# Replacements in a minibinder for a DUF3284 protein

The target was a DUF3284 domain-containing protein from Dolosigranulum pigrum.

Target sequence: MYVEKEYSISAREFFAVISNSSKADYYKNTGKVLDLDGEITGINYYKKFGKKNKNSVEVILREYEPNSKYKSEIISTRGTQIIVFNIDELRSERIFVTYTEKVTDLDFFKKLNYILLFPLMKKKLKDRMISQLDIIAKQAKANKKRLGDKK

Starting binder: MKEEIKKIIEKAMKKEDEIKEKAKKKAKNGDGSFIMDIFVLPFFNYLEFQDKLTKLWKKLLKE

Predicted structure:
Amino acid sequence: MYVEKEYSISAREFFAVISNSSKADYYKNTGKVLDLDGEITGINYYKKFGKKNKNSVEVILREYEPNSKYKSEIISTRGTQIIVFNIDELRSERIFVTYTEKVTDLDFFKKLNYILLFPLMKKKLKDRMISQLDIIAKQAKANKKRLGDKK
Amino acid sequence: MKEEIKKIIEKAMKKEDEIKEKAKKKAKNGDGSFIMDIFVLPFFNYLEFQDKLTKLWKKLLKE
Repeated sequence: MYVEKEYSISAREFFAVISNSSKADYYKNTGKVLDLDGEITGINYYKKFGKKNKNSVEVILREYEPNSKYKSEIISTRGTQIIVFNIDELRSERIFVTYTEKVTDLDFFKKLNYILLFPLMKKKLKDRMISQLDIIAKQAKANKKRLGDKK
Repeated sequence: MKEEIKKIIEKAMKKEDEIKEKAKKKAKNGDGSFIMDIFVLPFFNYLEFQDKLTKLWKKLLKE
């Protein structure tokens, strides 16, 4: 499943929201600081959440190309989510973003449920994915304004 | 059966909306970790939804 949208911002501004969030989340879950200028491809951490931190996933940064591509895997015992962002700079301050979301490693019943219900849920899933992109773009615009207003 | 499936779907969608609104609030407050939450939490909401449907299928197969 994927969605795509154009935004009137730079690739650097959009990508920074994703990469800085990875840094913050890495610190929140490990107590360590992720060096975004270092070799971070293949870095993993465990993230706990839910009631009483019952749930755990492994997050792996599979691909990291600054301002261009971000791919991560979110691995659980019941399935794996793969998220991919691709950012193409069409011109100065105009980008084309593709967001891909895939779920793998599902057991038989979960695959069956997906096949039977996907046609009913497809539109709402795409709308949610677009909303996620819009949230990132809004944060990028807010960060741009904050940096410009730093005085 | 149809009613149970519809309720499970509606609950999952309501929870996704709650996750979205939380992420918007965290973004306004400058909490930079929220982006990872907007990807991870919907994935787990999806897995919980799948678990509920699987239980329903297994219950029906018993009969």

All structures and binding effects described here came from computation, not measurement.

## G32A and F39Y

With G32A in the binder's loop and F39Y in its second helix, predicted binding probably persisted unchanged. Ala32 kept the backbone hydrogen bond to target Ser21. Tyr39 held on to target Ile83 but traded Phe85, Tyr99 and Gln132 for Ile74 and a backbone bond to Gln81. Only improvements were carried forward, so the starting design remained the parent.

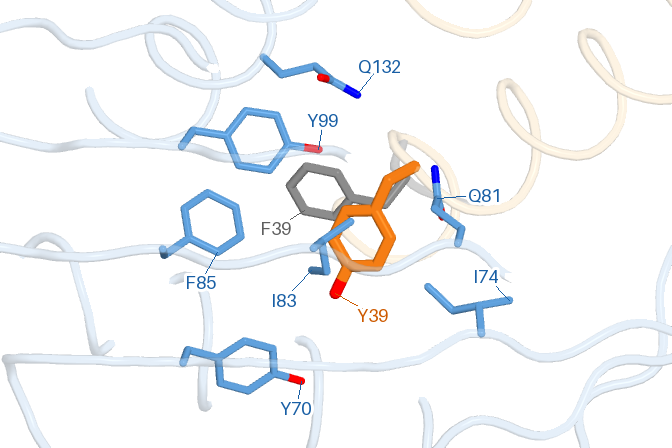
F39Y near target Ile74, Gln81 and Ile83, with the old side chain gray, the new one orange and target residues blue. The close-ups each come from a single predicted structure, whose polar contacts are dashed; the discussion ignores those that don't recur across predictions.

## Q50N

Q50N, in the second helix, received a neutral call for predicted binding. The shorter amide lost its hydrogen bond to the backbone of target Lys110 but kept one to Asn113, which binder Thr54 now also bonded, perhaps compensating.

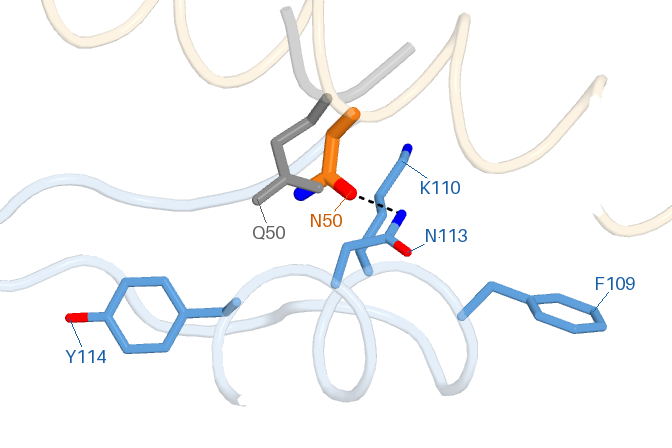
Q50N beside target Lys110 and Asn113.

## M13H

Set against the parent, the M13H candidate was indistinguishable in modelled binding. Histidine lay against target Lys124 as methionine had, suggesting that this first-helix contact did not depend on a greasy side chain.

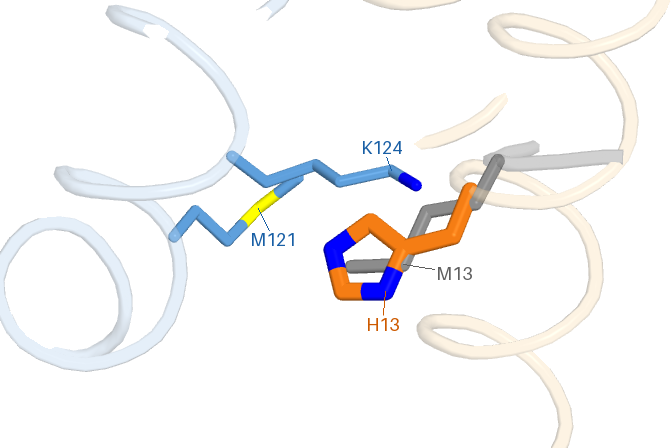
M13H with target Met121 and Lys124.

## K24A and Y46M

Bearing K24A and Y46M, the binder was predicted to bind with unchanged strength. Trimming Lys24 in the first helix removed its contact with target Ile135. In the second helix, Met46 took over tyrosine's packing on target Val103, so an aromatic ring seemed dispensable there.

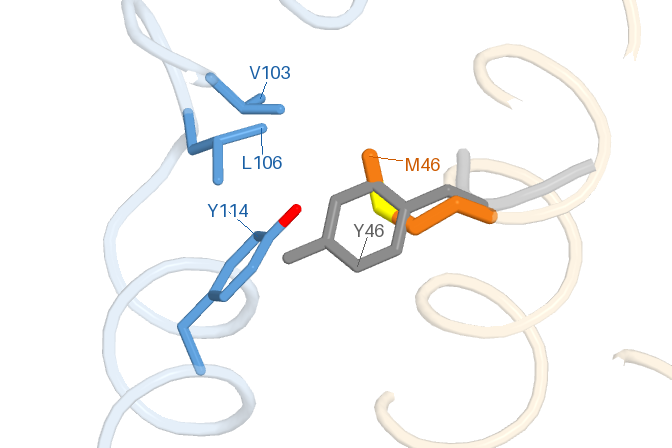
Y46M near target Val103, Leu106 and Tyr114.

## Y46D

The Y46D replacement diminished predicted binding and was discarded. No reliable bound arrangement emerged, so the new contacts could not be read. Tyrosine and methionine both offered target Val103 a long, largely nonpolar surface, whereas aspartate is short and costly to strip of water, which may explain the decline.

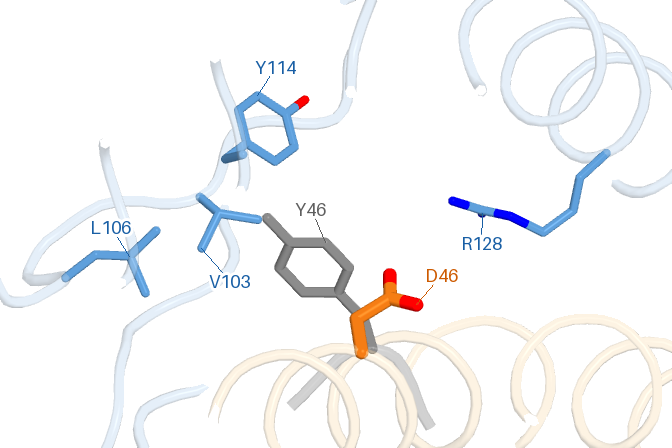
Y46D with target Val103, Leu106, Tyr114 and Arg128.

## M13D

For the M13D candidate, computed binding probably stayed level. Asp13 preserved methionine's contact with target Lys124 and added a salt bridge to it. Such pairs often yield little when water competes for both charges, which could be why the parent was not displaced.

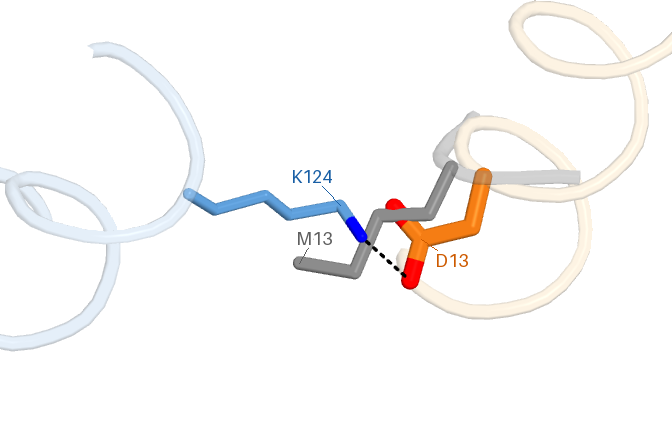
M13D beside target Lys124.

## F34Y and L47F

F34Y and L47F were evaluated together, and the binding prediction was neutral. At the start of the second helix, Tyr34 exchanged packing on target Ile135 and Gln139 for a hydrogen bond to Gln139. Further along, Phe47 extended leucine's contact with target Arg78 to Gly79 and Val103. Gains and losses may have cancelled.

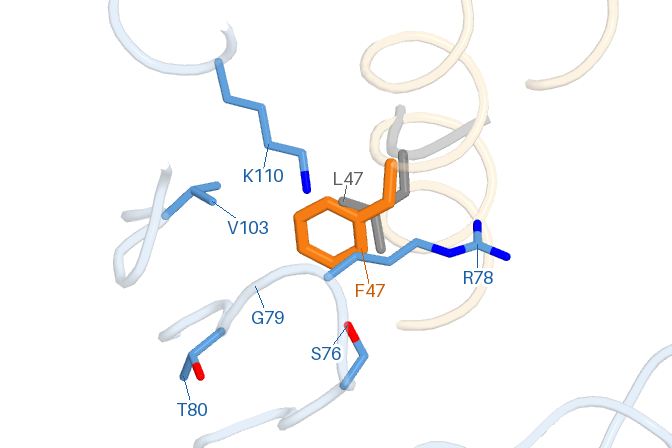
L47F near target Arg78, Gly79 and Val103.

## M36R and F43M

Compared with the parent, the candidate carrying M36R and F43M in the second helix showed equivalent predicted binding. Arg36 reached beyond target Asp25 to Ser21 and Ser22 and hydrogen-bonded to Tyr70 and Ser72. Met43 retained target Ile74, Thr80 and Gln81 but left Gly79 and Val103, which the broader ring had covered.

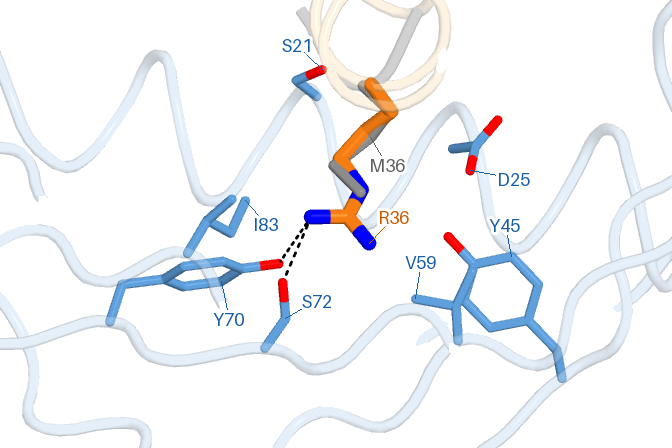
M36R among target Ser21, Asp25, Tyr70 and Ser72.

## F34W and Q50N

Carrying F34W and Q50N, the binder was expected to bind as strongly as before. Trp34 gave up target Ile135 and Gln139 without finding a lasting partner, and neighboring Ile35 lost its hold on target Val17 and Ile136. Asn50 again kept its bond to target Asn113. The contacts did not explain why these losses were tolerated.

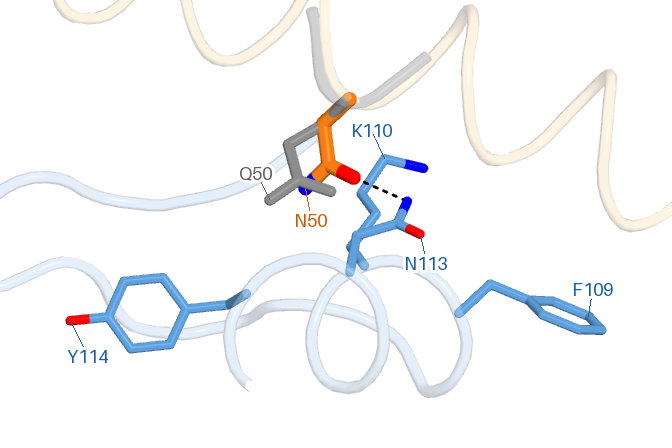
Q50N with target Phe109, Lys110, Asn113 and Tyr114.

## L61F

L61F, near the end of the second helix, preserved predicted binding. Both leucine and phenylalanine rested on target Phe109, and pairing aromatic rings brought no evident advantage.

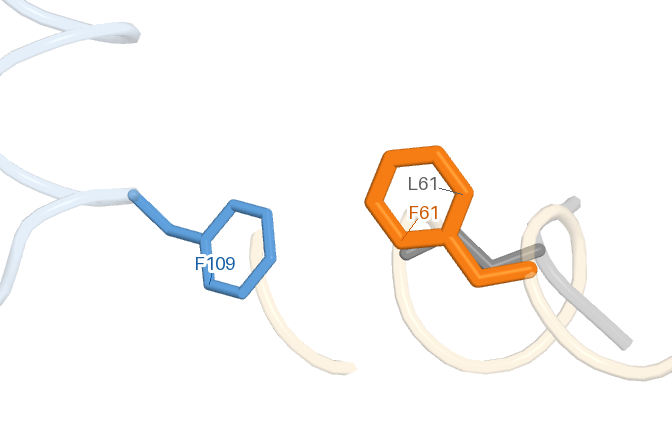
L61F beside target Phe109.

## F39L and L41F

With F39L and L41F, modelled binding probably held steady. Leu39 lost target Gln132 but still packed on Ile83, Phe85 and Tyr99, suggesting that an aliphatic group could serve this hydrophobic patch. Phe41, also in the second helix, simply inherited leucine's contact with target Phe49.

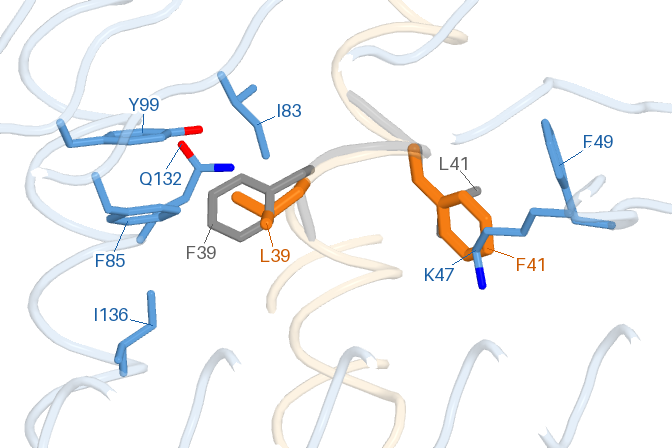
F39L and L41F near target Phe49, Ile83, Phe85 and Tyr99.

## I35T and M36Y

The call on I35T with M36Y was neutral for predicted binding. Smaller, more polar Thr35, early in the second helix, stayed against target Ser21 and Ile136 but lost Val17 and the backbone bond to Ser21. Tyr36 supplied such a bond instead and added target Val59 to its Asp25 contact, possibly offsetting the loss.

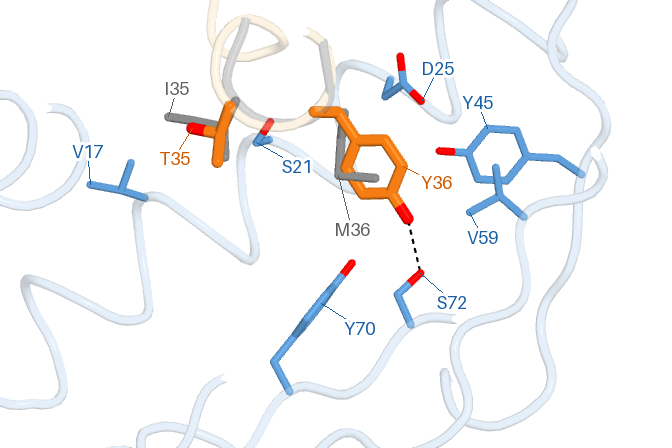
I35T and M36Y near target Val17, Ser21, Asp25 and Val59.

## F39W and L53M

The candidate with F39W and L53M matched the parent in computed binding. Trp39 kept target Ile83 and Phe85, reached Tyr70, left Gln132, and hydrogen-bonded to Tyr99 instead of packing on it. Later in the helix, Met53 shifted from target Asn113 to Leu117, a more natural hydrophobic partner, without net benefit.

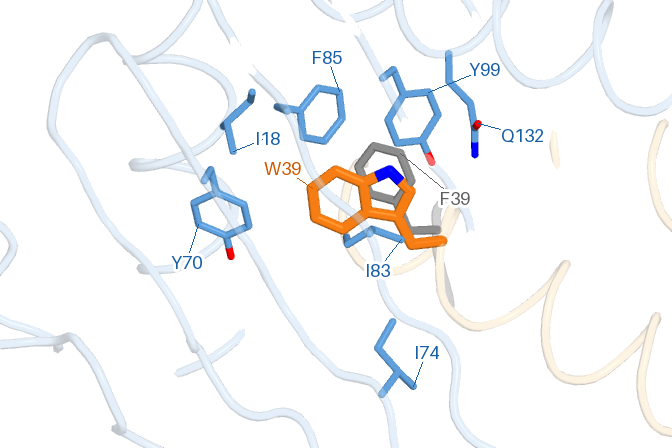
F39W among target Tyr70, Ile83, Phe85 and Tyr99.

## I35E

Bearing I35E, the binder retained its predicted strength. Glutamate stayed against target Ile136 but lost Val17 and Ser21. A charge beside nonpolar residues is usually costly; new contacts from the binder's first helix to target Lys124, Leu125 and Arg128 may have compensated.

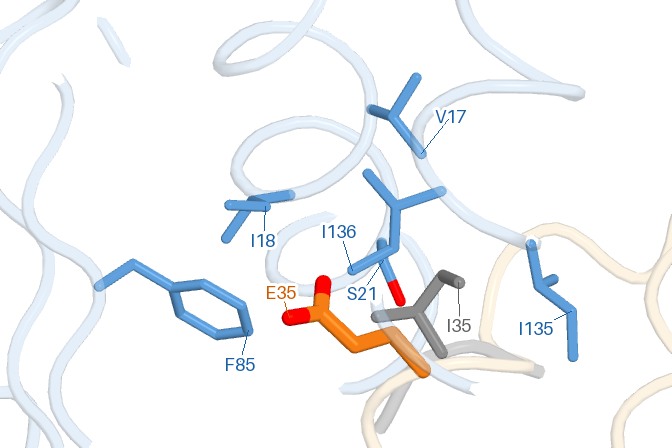
I35E near target Val17, Ser21 and Ile136.

## K58I

K58I left predicted binding intact. Lysine's long chain had rested on target Phe109 late in the second helix, whereas the shorter, branched isoleucine only grazed it. That contact apparently contributed little.

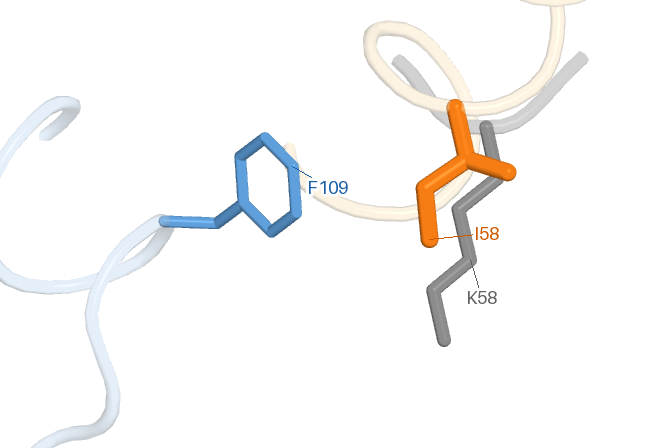
K58I beside target Phe109.

## F44R and L47E

For F44R with L47E, both midway along the second helix, predicted binding probably did not shift. Arg44 kept target Phe49 but lost Asn55, Val57 and Ser76. Glu47 remained against target Arg78 and hydrogen-bonded to Ser76. Polar neighbors may have helped this region accommodate the charges.

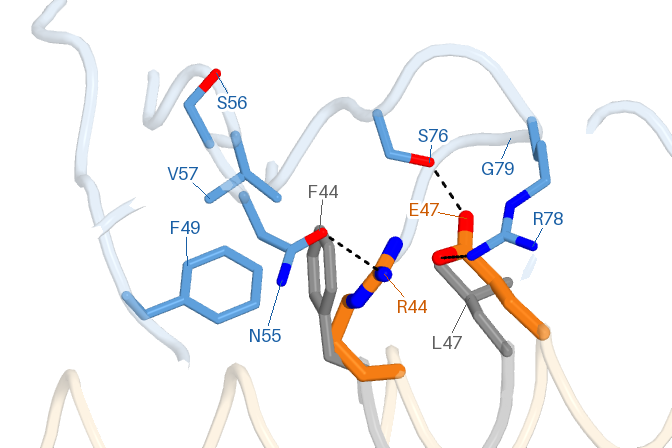
F44R and L47E near target Phe49, Val57, Ser76 and Arg78.

## P42F

P42F received a favorable call for predicted binding and became the parent. Proline, within the second helix, had scarcely reached target Arg128 and Gln132, while phenylalanine packed against both, and binder Ile38 and Phe39 gave up Gln132. A flat ring suits the long stems and planar ends of those target side chains. Removing proline also restored a backbone NH, so a steadier helix may have contributed.

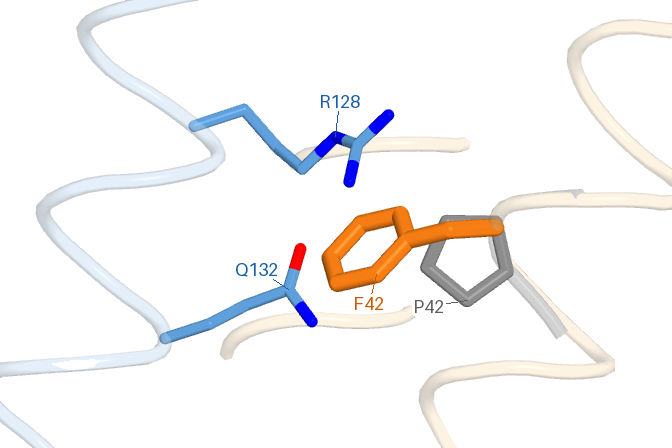
P42F with target Arg128 and Gln132.

## F34W and M36P

Set against the Phe42 parent, the candidate with F34W and M36P was superior in predicted binding and was carried forward. Trp34 left target Val17, kept Ile135, gained Ile136, and hydrogen-bonded to Gln139 and, through the backbone, Ser21. Pro36 added target Ser21 to methionine's Asp25 contact.

Proline often suits a helix's first turn and may have helped seat the indole, which offers both nonpolar surface and a hydrogen-bond donor. Trp34 had not settled alongside Q50N, but Phe42 was absent then too, so neither new replacement could be credited alone.

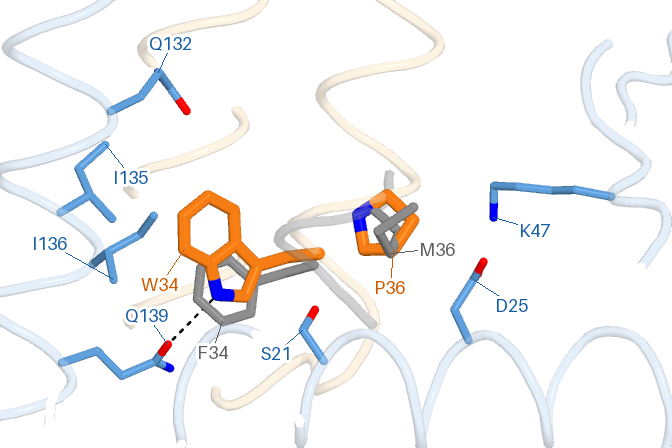
F34W and M36P near target Ser21, Asp25, Ile135, Ile136 and Gln139.

## G32A and S33A

Bearing G32A and S33A in its loop, the binder was predicted to bind more strongly, and both were kept. Ala32 maintained the backbone bond to target Ser21, Ala33 lay against target Ala24 and Asp25 as serine had, and binder Trp34 lost its Ser21 bond. These contacts did not explain the gain. A less flexible loop was one possibility, but the replacements were not tested separately.

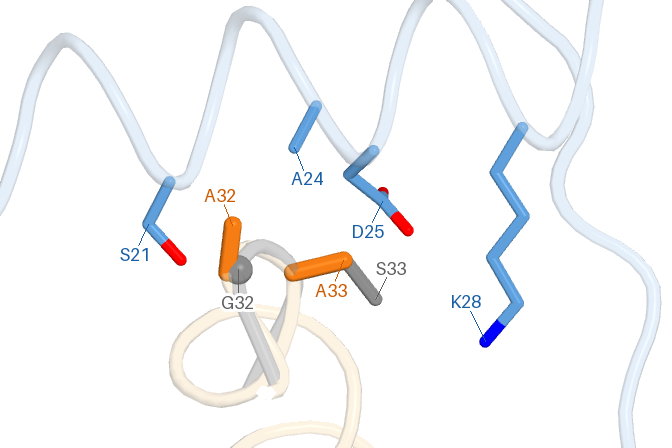
G32A and S33A near target Ser21, Ala24 and Asp25.

## The final design and the target's preferences

That last candidate was the best overall. Combining G32A, S33A, F34W, M36P and P42F, it was predicted to bind far better than the starting design, with a confidently modelled interface.

Final binder: MKEEIKKIIEKAMKKEDEIKEKAKKKAKNGDAAWIPDIFVLFFFNYLEFQDKLTKLWKKLLKE

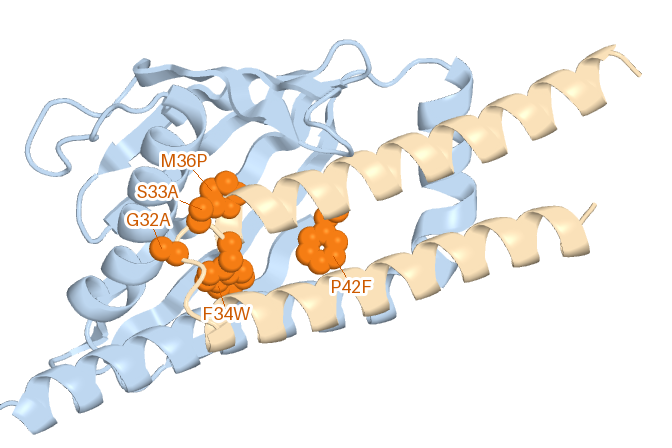
The final complex, with the target pale blue, the binder pale orange and side chains that differ from the start as orange spheres.

The predictions favored a largely hydrophobic second helix. Binder Ile35 met target Val17, Ile18 and Ile136; Phe39 met Ile83, Phe85 and Tyr99; and Val40, Phe43 and Phe44 covered the strand surface around Phe49, Val57 and Ile74. Position 39 accepted various large hydrophobic groups, and even positions 35 and 44 tolerated charge in the candidates tried. Binder Asp37 and Asp51 formed salt bridges with target Lys47 and Arg78, while Gln50 and Trp57 hydrogen-bonded to target Asn113.

The clearest predicted preference was phenylalanine over proline at binder position 42, facing target Arg128 and Gln132. Next came tryptophan at 34 paired with proline at 36, and alanines together at 32 and 33. Replacements at 13, 58 and 61 offered little. At position 46, the predictions favored a sizeable, mostly nonpolar side chain against target Val103, and aspartate there was the replacement to avoid.